Mutations in a minibinder designed against a YcgL domain

The binder covered a patch of β-strands and adjoining loops on the YcgL domain-containing protein DSZ28_05365 from Gammaproteobacteria, a surface rich in phenylalanine and bordered by charged side chains. All structures and binding effects described here were predicted by computation, not measured.

Target sequence: MKCFVYRSSRKPGAFLFVAERGEFSELPEALLKLFGTPEFSFEFPLTADRALKIGDAQEILEEIEKQGYFLQLPVEQEETGRR

Starting design: MSERELVWRLYESFRLDVNAFVITFGHPDIKEFAREMIREMEEAAETGSAERVKAKARKYIEKLKAIEAMKIPPWEEFGRSFRRALEEILRILA

Structure prediction before any mutation:
């Protein structure tokens, strides 16, 4: 499936993964409020065997199919190119 | 909006998107490439000059085209995504 990745406007480092660009109707209202207006970042083909640092690709794919999104919470890492 | 403000905002959005990719995939060699690309784009953006940012963007568009053409995941997706992002920056600053 093609996966669309969005950055949080309210919580830096949080990412939202969805199967259709711009489709957030399946997200709980409270989650979207905390996340803020999603800002599109990049897209990629998500397959069950894909190597991802953030988690197991098959589990992420299944979660998107089940609930319409996958939420990656922030990881405490220094951003590149600051200052 | 001044030219200085515009180029900094374009750079900052680009940096955040590159970081999101690096965090998602965790590919060490892509991370190394991304750090250098971001450093050079930041240096250009800090000058406040659209011409400096455009020159650096053109440099990296060529490198990212070559990376995209390798067709090796996740390098291919990295190259495509950020070539397109830099092309949009050139269009906005045209």
């Amino acid at each position: 499936m093609k996966c669309f990745v969005y950055r949080s406007s309210r919580k830096p480092g949080a990412f939202l993964f969805v199967a259709e660009r711009g489709e957030f109707s399946e997200l709980p209202e409270a989650l979207l409020k905390l996340f803020g207006t999603p800002e599109f970042s990049f897209e990629f083909p998500l397959t069950a065997d894909r190597a991802l640092k953030i988690g197991d690709a098959q589990e992420i794919l299944e979660e998107i199919e089940k609930q319409g999104y996958f939420l990656q919470l922030p990881v405490e890492q220094e951003e590149t190119g600051r200052r | 909006m001044s030219e200085r403000e515009l180029v900094w905002r374009l750079y900052e959005s680009f940096r955040l998107d590159v970081n999101a990719f690096v965090i998602t995939f965790g590919h060490p060699d892509i991370k190394e490439f991304a750090r250098e690309m971001i450093r050079e784009m930041e240096e250009a953006a800090e000058t406040g000059s659209a011409e400096r940012v455009k020159a650096k963007a053109r440099k990296y568009i060529e490198k990212l085209k070559a990376i995209e053409a390798m067709k090796i995941p996740p390098w291919e997706e990295f190259g495509r995504s950020f070539r397109r992002a830099l092309e949009e920056i050139l269009r906005i600053l045209a």

The starting design was a helical protein of 94 residues. Its first helix lay across target Phe15, Phe17, Phe42 and Phe44, while Glu77 in its fourth helix paired with target Arg50. Each variant was made from, and compared with, the best design so far, and all mutations were in the binder.

With Asp17Asn and Thr24Val, both in the first helix, computed binding went up. Asn17 replaced a salt bridge to target Arg7 with a hydrogen bond and stayed against Ser41. Val24 kept the threonine's packing on target Phe17, Phe42 and Ile54 and its backbone hydrogen bonds to Lys53 and Ile54, and also reached Phe15. A methyl group plausibly suited this nonpolar pocket better than a hydroxyl, although neither mutation was tested alone. Both were carried forward.

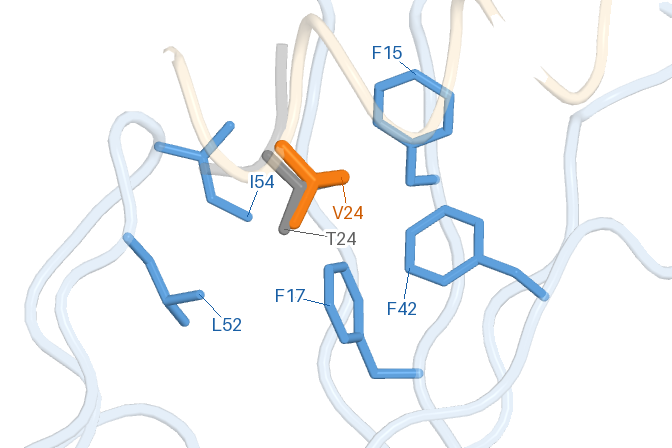
Thr24Val beside target Phe15, Phe17, Phe42 and Ile54, with the old side chain gray, the new one orange and target residues blue. In every panel, a dashed line is a polar contact in that particular model; the text goes by what most predictions agree on, which may be fewer bonds.

The variant combining Leu16Val, Ala20Gly and Ile23Val was predicted to bind much more weakly and could not be placed reliably on the target. The original side chains had rested on target Arg7 and Phe15. All three became smaller, and glycine and valine favor helices less, so both packing and helix stability may have suffered.

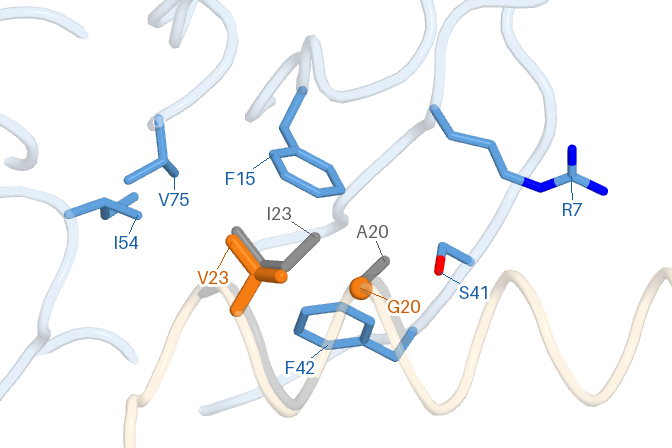
Ile23Val and Ala20Gly near target Arg7, Phe15 and Phe42.

Ser81Asn, in the fourth helix, raised predicted affinity substantially. The serine had only grazed target Phe42 and Glu43, whereas asparagine lay against Phe42 and hydrogen-bonded to the Glu43 backbone. Its longer amide side chain apparently bridged the gap to the strand. This mutation was retained.

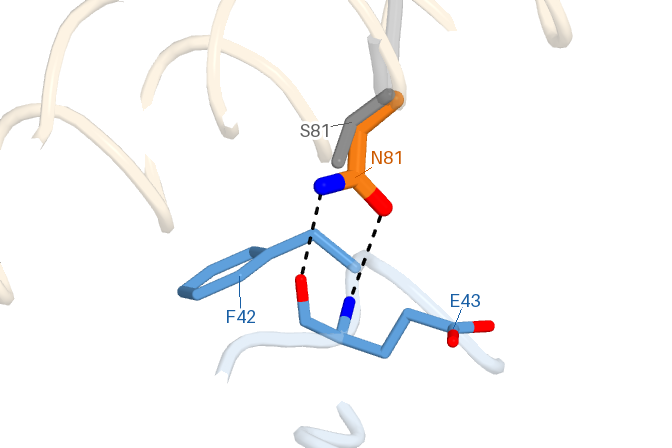
Ser81Asn with target Phe42 and Glu43.

Arg15Thr left computed binding essentially unchanged. The arginine had been close to the like charge of target Arg83, and threonine made no lasting contact, suggesting that this repulsion mattered little. Arg15 stayed.

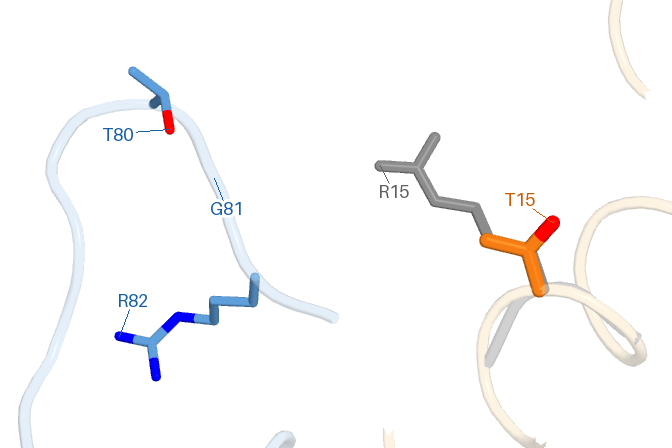
Arg15Thr near target Thr80, Gly81 and Arg82.

When Phe25Glu was paired with Glu77Tyr, predicted affinity was far lower. Phe25 had nestled against target Phe42, Phe44 and Leu52, and glutamate gave up this packing for a salt bridge to Arg50. Tyr77 still touched target Phe44 and Pro45 but could not pair with Arg50. The relocated salt bridge, and another from binder Arg84 to target Glu43, seemingly did not make up for the losses.

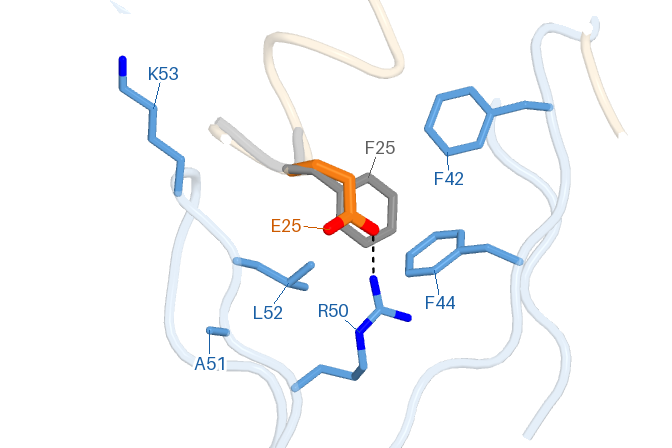
Phe25Glu among target Phe42, Phe44, Arg50 and Leu52.

Arg84Lys made little difference to predicted affinity and was not adopted. Arginine had only brushed target Glu43 in this design, so little was lost when lysine, also positive, made no stable contact.

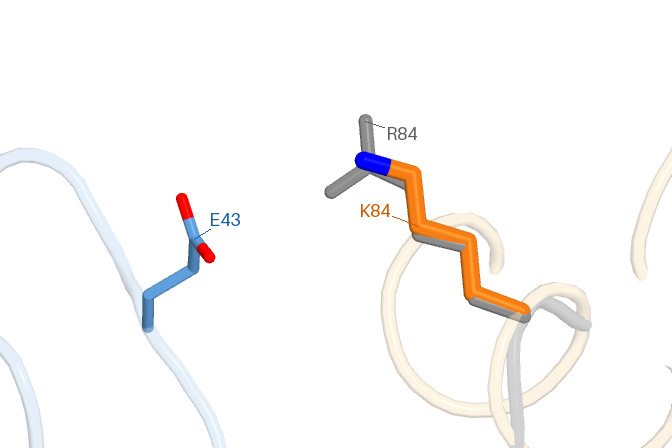
Arg84Lys and target Glu43.

Phe21Leu together with Phe25Val sent computed binding sharply down. Leu21 remained on target Phe42, but Val25 lost the packing on Phe42, Phe44 and Leu52, showing only a backbone hydrogen bond to Lys53. Hydrophobic character without the size of the rings was probably insufficient, though the two effects could not be separated.

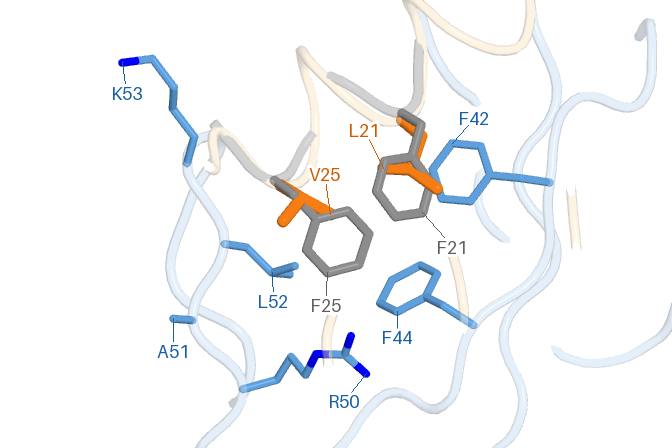
Phe25Val and Phe21Leu facing target Phe42, Phe44, Leu52 and Lys53.

A variant carrying Leu16Gln, Phe25Tyr and Glu77Arg had much lower predicted affinity, and its position on the target was uncertain. Glutamine made the contact with target Arg7 more polar, tyrosine added a hydroxyl to a ring in a nonpolar site, and arginine reversed the charge that had paired with target Arg50. Any of these could have contributed.

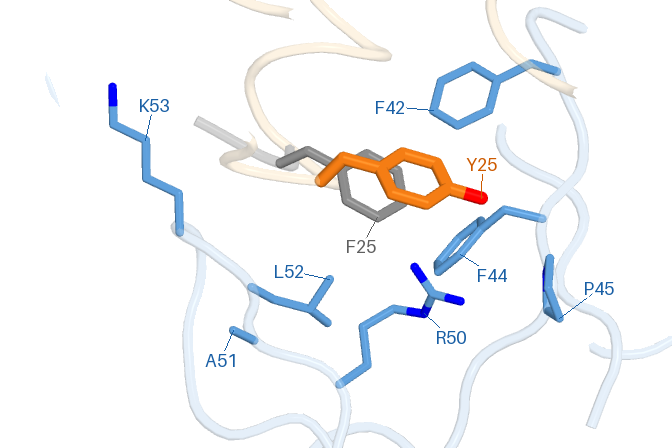
Phe25Tyr with target Phe42, Phe44, Arg50 and Leu52.

For Ile23Phe, computed binding stayed about level. The ring kept the contact with target Phe15 and extended to Ile54 and Val75, but binder Val24 lost its contact with Phe15, and Phe25 its contact with Phe42. The gains and losses may have cancelled, and Ile23 was kept.

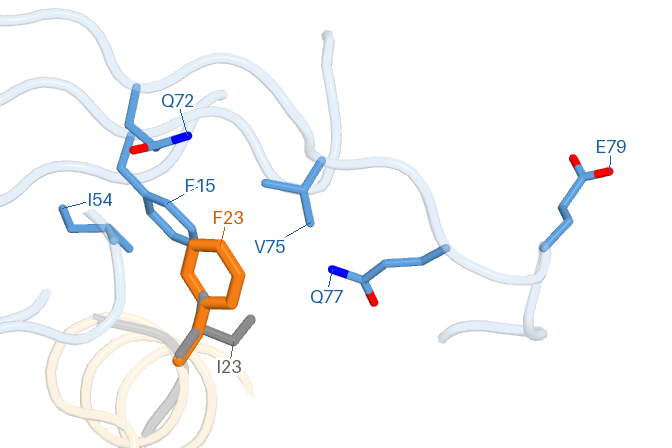
Ile23Phe near target Phe15, Ile54 and Val75.

The Leu16Phe variant was predicted to bind more weakly. Both side chains lay against target Arg7, so the contacts did not explain the decline. Aromatic rings can interact favorably with arginine, but no such benefit was evident here.

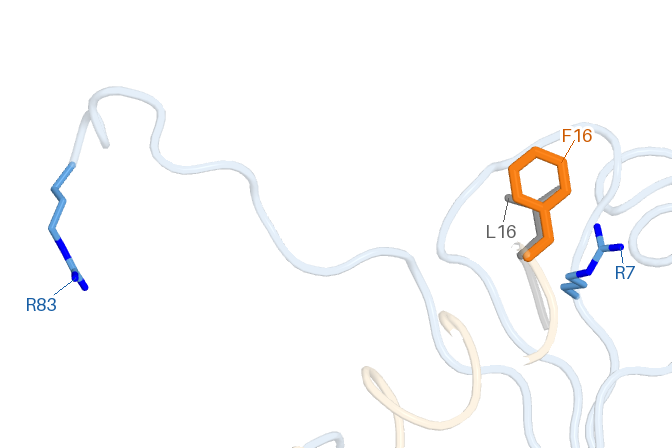
Leu16Phe beside target Arg7 and Arg83.

Introducing Arg15Trp, Val24Leu and Glu77Asn greatly lowered predicted affinity. Trp15 found no stable partner. Leu24 kept the valine's contacts and also reached target Val5, while Asn77 stayed on Phe44 but lost Pro45 and the salt bridge to Arg50. The missing charge or crowding in the pocket may have been responsible.

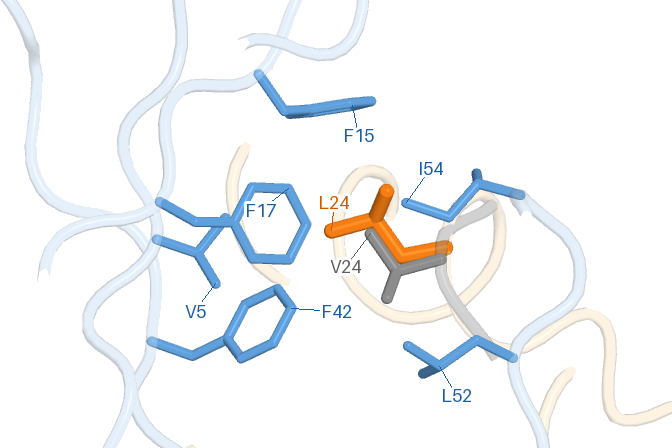
Val24Leu among target Val5, Phe15, Phe17, Phe42 and Ile54.

Computed binding also fell steeply with Leu16Asp and Asn17His. Asp16 formed a salt bridge to target Arg7, and His17 preserved the hydrogen bonds to Arg7 and Ser41 while adding packing on Arg7. These contacts gave no clear reason for the fall, although aspartate is a poorer helix former than leucine.

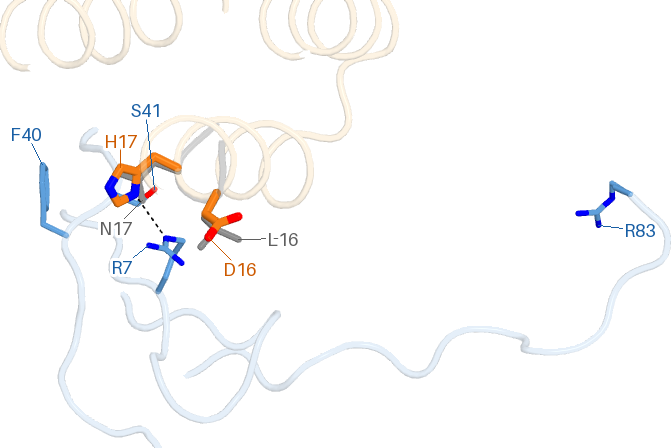
Asn17His and Leu16Asp near target Arg7 and Ser41.

The combination of Tyr11Arg, Ala20Pro and Glu77Asp was predicted to bind far more weakly, with no dependable model of the complex. Tyr11 had made no persistent contact, and Asp77 preserved the charge facing target Arg50. Proline was the likeliest cause, since it disrupts helices and replaced an alanine set closely against target Arg7, Phe15 and Phe42.

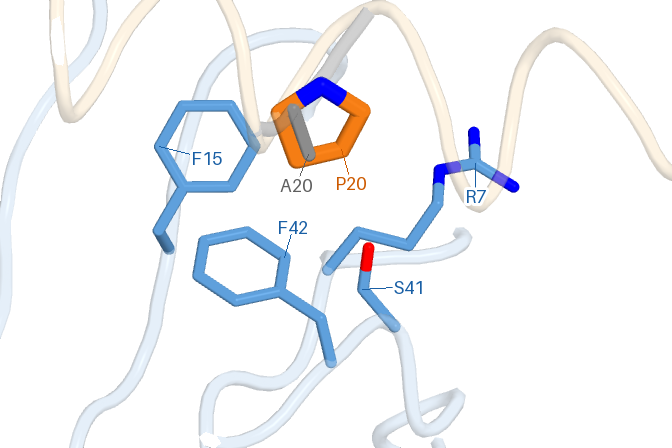
Ala20Pro opposite target Arg7, Phe15 and Phe42.

Val24Ala alone caused a large drop in computed binding. Alanine still touched target Ile54 and made backbone hydrogen bonds to the loop, but no longer reached Phe15, Phe17 or Phe42. Filling this aromatic pocket therefore appeared important even with the backbone pairing intact.

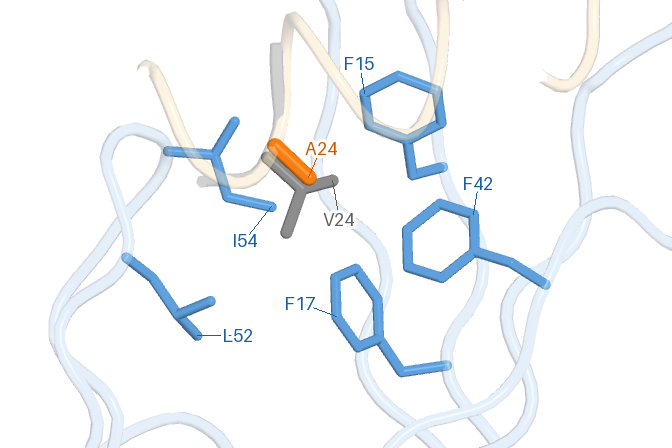
Val24Ala with target Phe15, Phe17, Phe42 and Ile54.

After Glu12Gln, Leu16Arg and Lys31Trp, predicted affinity was lower. Gln12 lost a marginal contact with target Arg83, and Trp31, in the second helix, only skimmed Glu78 and Thr80. Arg16 still lay against target Arg7 but brought a like charge next to it, a plausible though unisolated source of the loss.

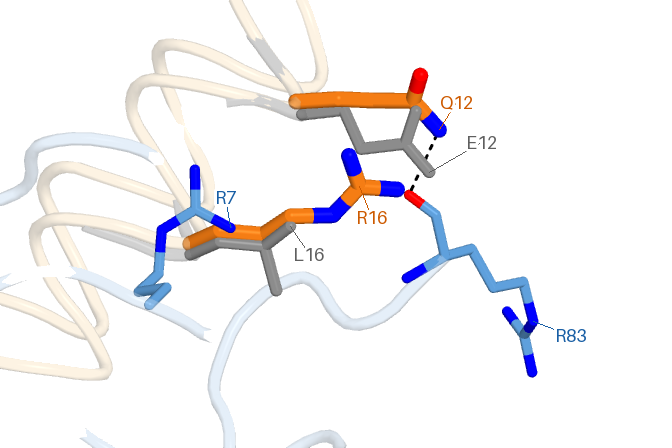
Leu16Arg and Glu12Gln near target Arg7 and Arg83.

The variant with Glu46Arg, Ala66Glu and Glu77Asp was predicted to bind more tightly. Positions 46 and 66, in the second and third helices, had no sustained target contact before or after. The shorter Asp77 lost target Pro45 but kept Phe44 and the salt bridge to Arg50. Binder Arg80 and Arg84 now formed salt bridges to target Glu43, and Arg80 also hydrogen-bonded to its backbone. The fourth helix may have settled more favorably against the strand, but no single mutation could be credited. All three were carried forward.

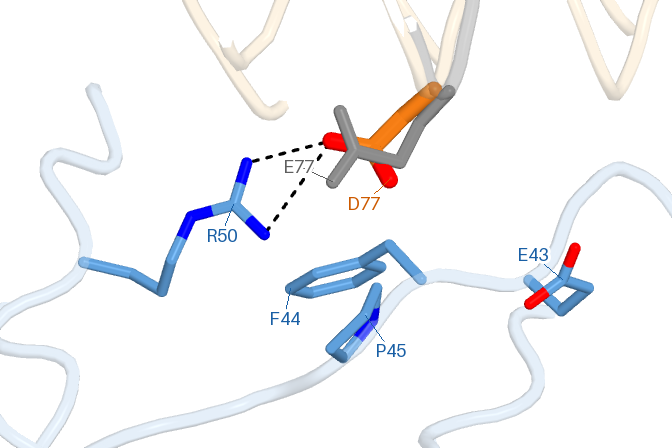
Glu77Asp with target Glu43, Phe44, Pro45 and Arg50.

With Phe21Gln, computed binding went down markedly. Glutamine still touched target Phe42, but a polar amide was presumably a poor substitute for ring-to-ring packing. Binder Arg80 also lost its hydrogen bond to the target Glu43 backbone.

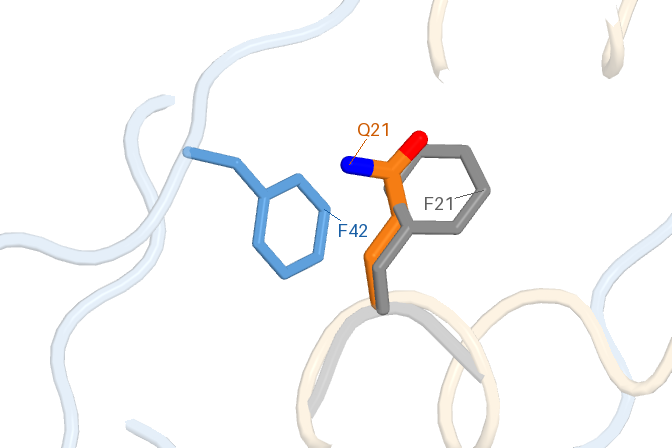
Phe21Gln against target Phe42.

The best design overall carried Asp17Asn, Thr24Val, Glu46Arg, Ala66Glu, Glu77Asp and Ser81Asn. Its interface was modelled with confidence, and its predicted affinity was far higher than that of the starting design.

Final design: MSERELVWRLYESFRLNVNAFVIVFGHPDIKEFAREMIREMEEAARTGSAERVKAKARKYIEKLKEIEAMKIPPWEDFGRNFRRALEEILRILA

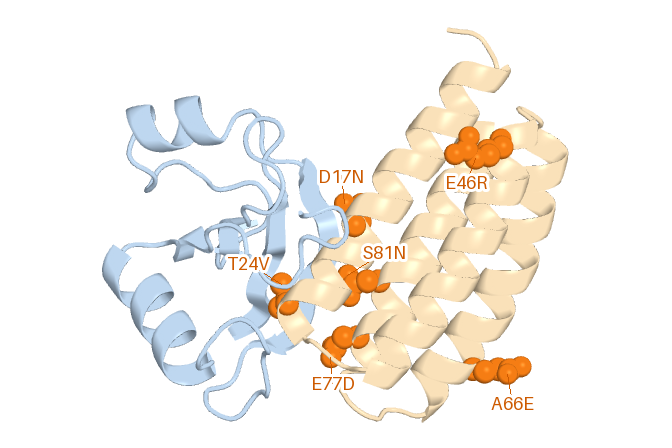
The final complex, with the target pale blue, the binder pale orange and side chains that differ from the start shown as orange spheres.

The predictions favored a nonpolar core on the binder's first helix: valine at position 24 filling the pocket of target Phe15, Phe17, Phe42 and Ile54, phenylalanine at 21 on Phe42, and phenylalanine at 25 against Phe42, Phe44 and Leu52. Leu16, Asn17 and the small Ala20 suited the region around target Arg7, while position 23 accepted isoleucine or phenylalanine. On the fourth helix, they favored asparagine at 81 reaching the target Glu43 backbone and an acidic residue at 77 facing Arg50, with Arg80 and Arg84 pairing with Glu43 in the final model. They argued against shrinking the core side chains or making them polar. From combined mutations only, they also argued against glycine or proline at 20, replacing Leu16 with a charged residue, and losing the negative charge at 77.